We start with a 68-residue, three-helix minibinder set against bacterial 6,7-dimethyl-8-ribityllumazine synthase, an enzyme of riboflavin biosynthesis.

Here is the target: MRVPPQSVPHSEAVAGCKIHALQTASAPGNARVAIAVSKYNEAITGRLVNGAVETLNAAGVSSERIEISEVPGAFELPLAAHALASSGQFAAVLCLGAVIRGETTHDQHINTAVANGLERVGRQHGLPVLFGLLTCETRSQAEARAGGDVGNKGDECAKAAIAMMNLLEDLPKN

And here is the starting binder: GGLDMDEIIDKYYELYDSGEEDDEEKMKELYKEYLKLLYGDDYDDDLFDEERFEKFKEVMKRFYERNQ

The two are predicted to dock like this:
């Protein structure tokens, strides 16, 4: 979400509901956050990490509460996410990667496979697991989304992580 | 298959503890279960890639050793 949509006023009926509003400015206190990052296309994925860490820091997650785990490629992100989630040490796991069409075999399926794997990890552990894999036609498109003129997918994933950590803290337990 | 991630990791631990983590056939079978888990209905035997298989083994070994 690079340009926020225009807000729509709540109807009277909606305003009467209990609303857990989106909160991205501050993370829950003492949250530890894991980042799993693919080394494939690391010039791009490094920028995703920078964006994610800057956003987490701005929300109060200091660098010593952020753990970065490097994996060889996007295909290893679900395994790393599972290991990190299973440790019980983190409030969220961000998974960052970049694949440019034609650079690897089966690139048209890798996005779906990783997304499905990460969804399963998040559901199994009741934990936000954020999907930050860029799959782009060109390097220029990936660079635009990694701190270029379109935005930073790492920043977007960090904001989503903060929102979900806050939401899960507010929701009824059990 | 139909193995979830915990079952895949448990099978790796069994292979490692029995000294079979270098057994190519058993490790390839395990890697295929990982691919089936990730791809679901999109799974195809052509998805097997030797370089990715080697990376899978490296990552599994690192996590085993970290958790011991």

Every structure and binding change we discuss is a computed prediction, not a measurement.

All three binder helices meet around the target's Leu79, contributing Met5, Ile9, Tyr34, Phe56, Val59, Met60 and Phe63. The binder's Asp6 hydrogen-bonds to target His82 and Gln124, while its Tyr39 rests against target Phe75, His109 and Ala113. Each round makes replacements in the best design so far, the incumbent.

## Round 1: R52N

Put simply, R52N is predicted to make this binder stick less tightly. Arg52, in binder helix 3, only grazes target Glu76, Thr105 and His106, and the shorter asparagine no longer reaches Thr105. Length or charge may matter, though such faint contacts say little. We keep arginine.

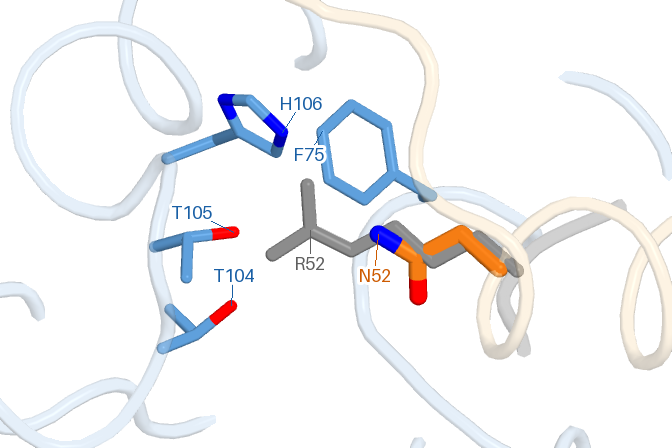
R52N, with the old side chain gray, the new one orange, and target Phe75, Thr104, Thr105 and His106 blue. Only one of the repeated predictions is pictured each time, with dashes for its possible hydrogen bonds; the description keeps to bonds found in a majority of the models.

## Round 2: L47F

With L47F, predicted binding improves relative to the incumbent. This binder loop position lies against target His106 both before and after, so the contacts don't explain the gain. Phe47 goes forward.

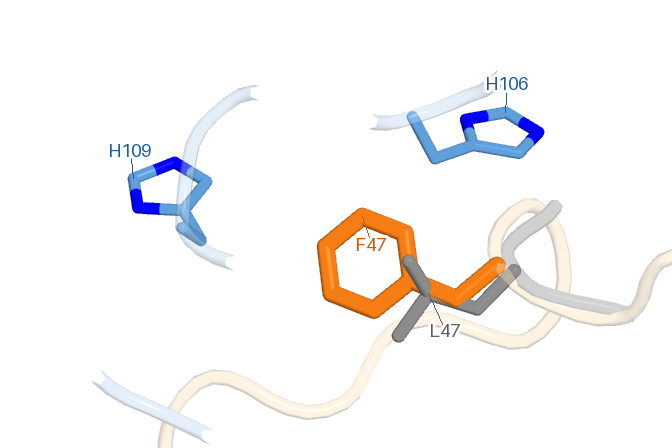
L47F beside target His106 and His109.

## Round 3: L38V

We assess L38V, and the modelled binder underperforms the incumbent. In binder helix 2, valine still meets target Pro78 and Ala113, but neighbouring Leu37 loses target Arg120. A shorter side chain that branches close to the backbone may seat this helix less well. Leucine stays.

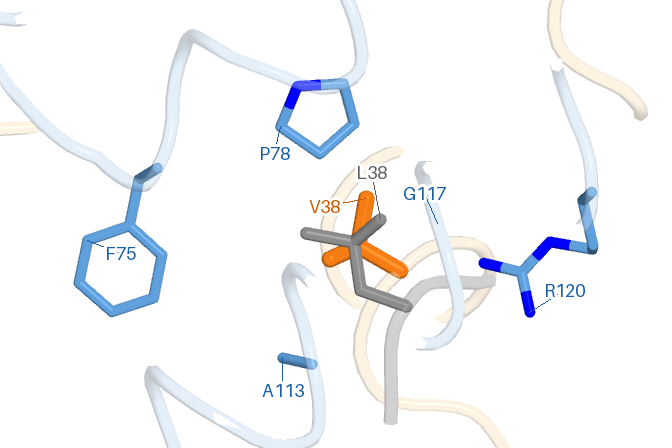
L38V among target Phe75, Pro78, Ala113, Gly117 and Arg120.

## Round 4: Y13F/K55N/E65K

Together, Y13F/K55N/E65K make the binder stick more tightly in the prediction. In binder helix 3, Lys55 touches target Pro72, whereas Asn55 touches Glu76 as well. Binder positions 13, in helix 1, and 65, in a loop, have no lasting target contact in either form. Asn55 is the tempting explanation, but nothing isolates it. All three go forward.

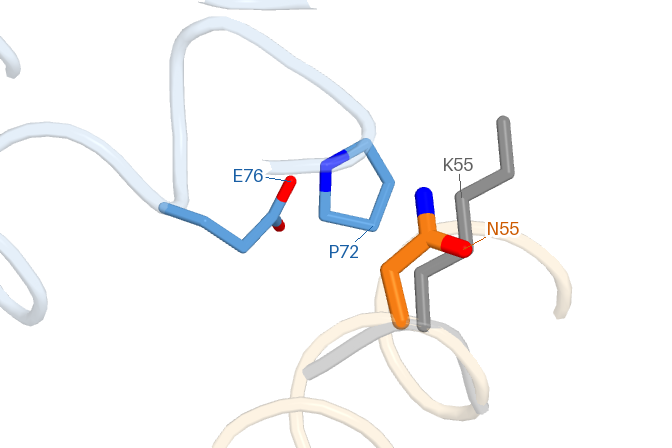
K55N beside target Pro72 and Glu76.

## Round 5: L38V

With L38V on the updated incumbent, computed binding deteriorates. Valine keeps leucine's target partners, Phe75, Pro78 and Ala113, so no missing partner explains this. Perhaps it fills the same space less snugly. We keep leucine.

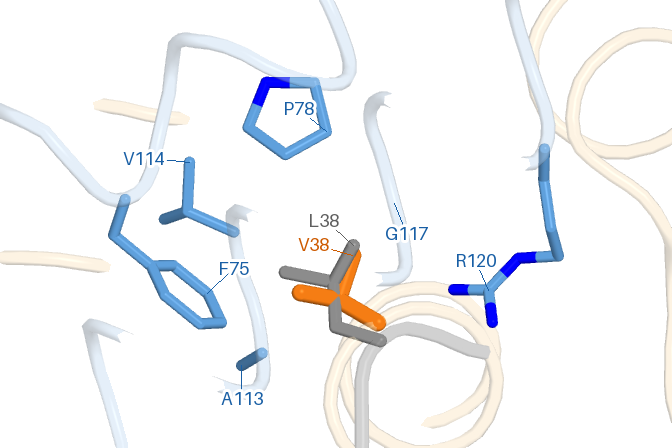
L38V with target Phe75, Pro78, Ala113 and their neighbours.

## Round 6: M5Q

We assess M5Q, and the binder is predicted to underperform the incumbent by a wide margin. Met5, in binder helix 1, lies across target Pro78, Leu79 and His82; glutamine retains only His82. Hydrogen bonds also disappear from binder Tyr34 to the target's Leu79 backbone, and from binder Asp49 to target Thr105. A polar amide probably suits this greasy patch poorly. Methionine stays.

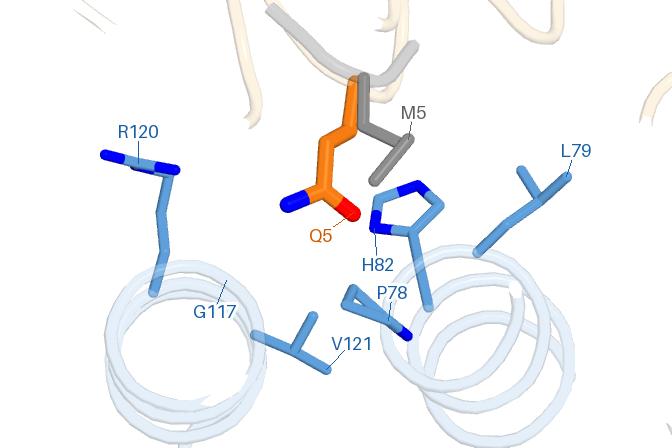
M5Q with nearby target residues, including Pro78, Leu79 and His82.

## Round 7: D6F

In short, D6F loosens the binder's predicted grip. Asp6, in binder helix 1, hydrogen-bonds to target His82 and Gln124. Phenylalanine leans against the same residues but cannot make those bonds, and its extra surface apparently fails to compensate. We keep aspartate.

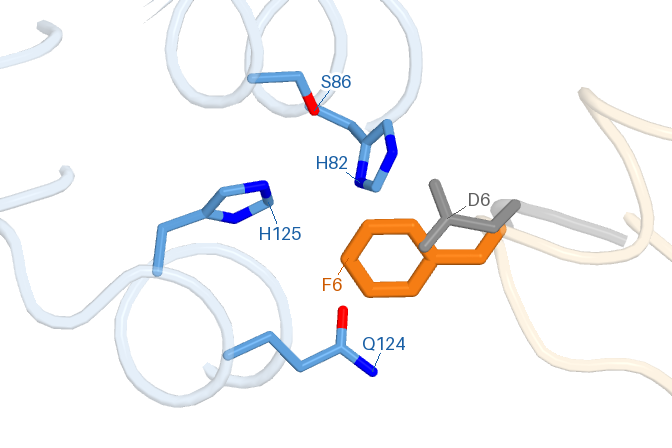
D6F near target His82, Ser86, Gln124 and His125.

## Round 8: F47D

With F47D, predicted binding stays about level with the incumbent's. The binder's Phe47 now touches target His106 and His109, while aspartate finds no stable partner. Binder Leu37 also leaves target Arg120, and binder Asp49 and Arg52 lose hydrogen bonds to target Thr105 and Thr104, respectively. The contacts don't explain why this costs so little. Phe47 remains.

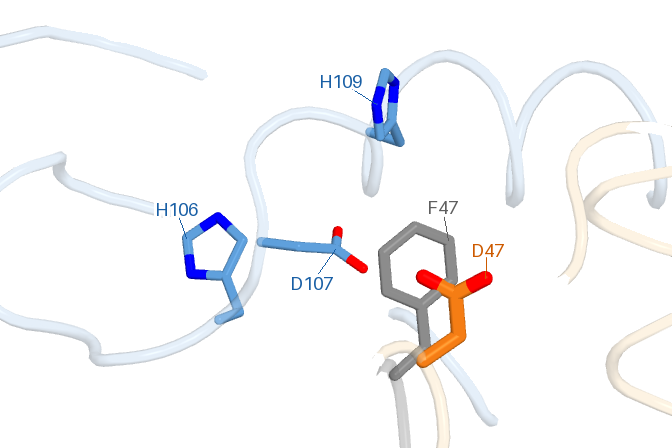
F47D beside target His106, Asp107 and His109.

## Round 9: Y34F

We assess Y34F, and the modelled binder falls behind the incumbent. From binder helix 2, Tyr34 hydrogen-bonds to the target backbone at Phe75 and Leu79. Without its hydroxyl, the ring still touches Leu79, but those bonds go, and binder Leu38 loses target Ala113. The hydroxyl likely anchors this helix, and tyrosine stays.

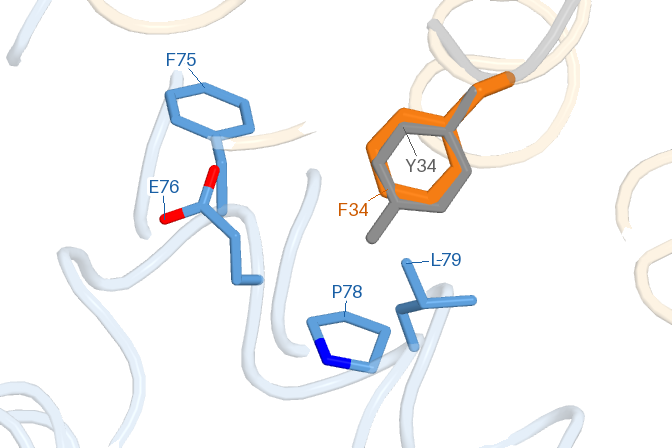
Y34F among target Phe75, Glu76, Pro78 and Leu79.

## Round 10: L38A/F47H/V59D

Put simply, L38A/F47H/V59D is expected to make the binder stick far less tightly. It cannot be placed reliably, so we have only the old contacts: binder Leu38 with target Phe75, Pro78 and Ala113; Phe47 with target His106 and His109; and Val59, in helix 3, with target Pro72, Glu76 and Leu79. Shrinking Leu38 could leave a gap, and Asp59 could repel Glu76, but we cannot apportion blame. None goes forward.

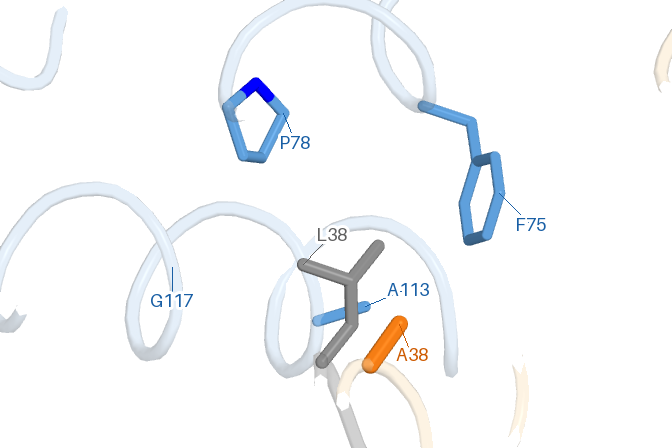
L38A with target Phe75, Pro78, Ala113 and Gly117.

## Round 11: F47R

For F47R, computed binding is essentially unchanged. In the binder loop, arginine gives up target His106 but stays against His109 and hydrogen-bonds to it. Meanwhile, binder Asp49 and Arg52 lose their hydrogen bonds to the target's Thr104–Thr105 loop. Position 47 seems to tolerate either charge, and the incumbent keeps phenylalanine.

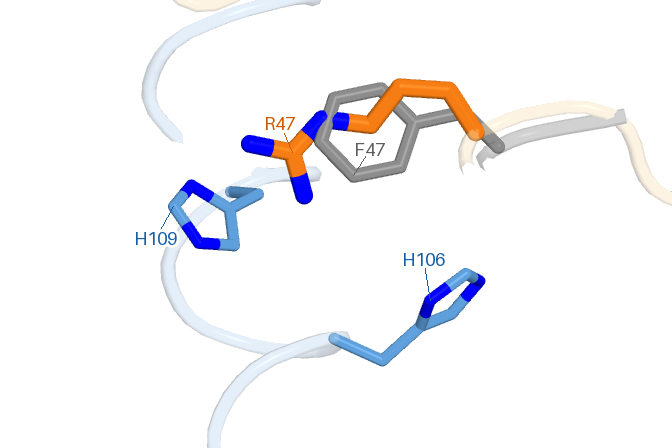
F47R beside target His106 and His109.

## Round 12: M60L

We assess M60L, and the binder is predicted to outperform the incumbent. Either side chain touches target Leu79 from binder helix 3, so the visible changes lie elsewhere. Binder Phe63 gains target Ser69 and Val71, and binder Tyr64 hydrogen-bonds to the Leu79 backbone, although binder Ile9 loses Leu79. Leucine may let the end of helix 3 settle better. Leu60 goes forward.

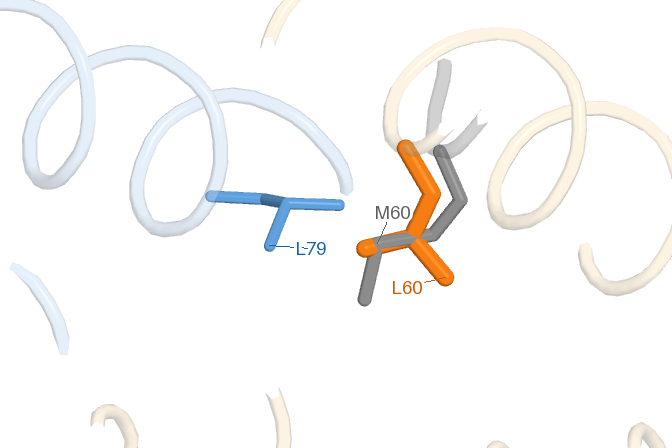
M60L beside target Leu79.

## Round 13: R52H

R52H makes the binder hold less tightly in the prediction. By now, binder Arg52 touches target Phe75 and hydrogen-bonds to Thr104 and the Thr105 backbone; histidine keeps only Phe75. The binder's newly gained Phe63 and Tyr64 contacts vanish, while its Ile9 and Phe63 move onto target Leu79. Since F47R sheds the same Arg52 bonds at little cost, this wider shift may be what matters. Arginine stays.

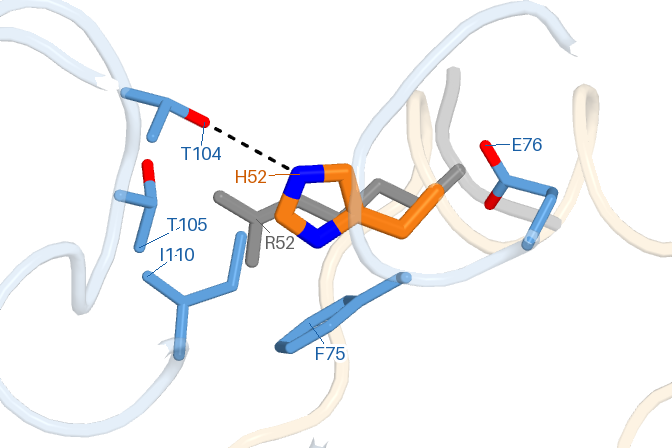
R52H among target Phe75, Glu76, Thr104, Thr105 and Ile110.

## Round 14: L37V

With L37V, predicted binding deteriorates. Leu37, in binder helix 2, rests against target Arg120, which valine hardly reaches. Binder Leu38 gains target Phe75, but the binder's Ile9, Phe63 and Tyr64 contacts shift just as with R52H. Leucine's reach may help set how the whole binder sits, and we keep it.

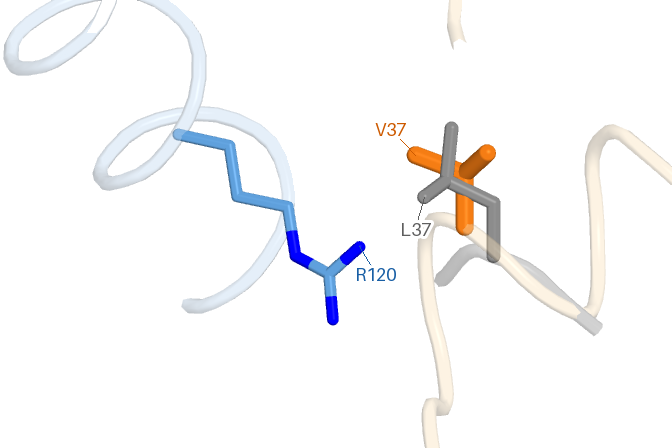
L37V beside target Arg120.

## Round 15: L38V

We assess L38V with Leu60 in place, and the modelled binder underperforms the incumbent. Valine retains target Pro78 and Ala113 and even adds Phe75, so the contacts don't account for the drop. A looser fit, or valine's weaker preference for helices, would be consistent with all three attempts. Leucine stays.

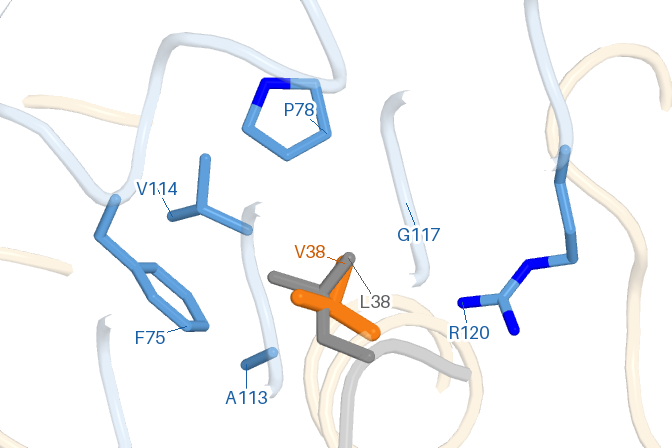
L38V amid target Phe75, Pro78, Ala113, Val114, Gly117 and Arg120.

## What this target wants

The best design carries Y13F/L47F/K55N/M60L/E65K. It has a confidently modelled interface and is predicted to bind far better than the start.

Here is its sequence: GGLDMDEIIDKYFELYDSGEEDDEEKMKELYKEYLKLLYGDDYDDDFFDEERFENFKEVLKRFYKRNQ

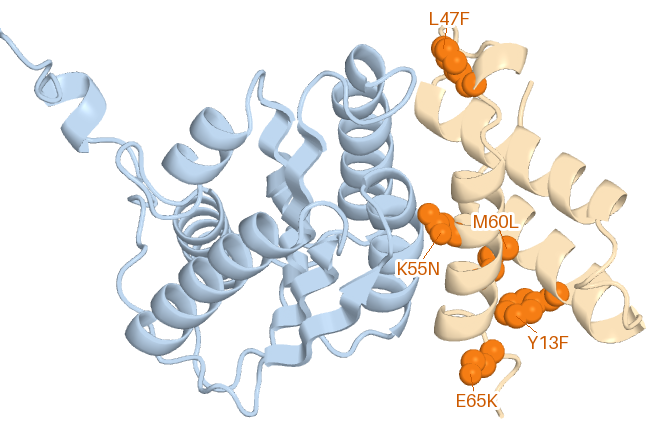
The whole final complex, with the target pale blue, the binder pale orange, and side chains that differ from the start as orange spheres.

The predictions favor a hydrophobic core around target Pro78 and Leu79, with methionine at binder position 5 and leucines at 38 and 60. The binder's Phe56, Val59, Phe63 and Tyr39 extend that surface, though none is tested alone, and its Leu37 reaches target Arg120.

They also favor well-placed polar groups on the binder: Tyr34's hydroxyl for the target backbone, Asp6 for target His82 and Gln124, and the long Arg52 beside the target's threonine loop. Asn55 is supported only as part of a group. Binder position 47 is more forgiving: phenylalanine improves on leucine, yet charged residues later do about as well.

What the predictions steer us away from is valine at binder position 37 or 38, a shorter side chain at 52, phenylalanine in place of the hydrogen-bonding residues at 6 and 34, and, most strongly among single replacements, polar glutamine at 5.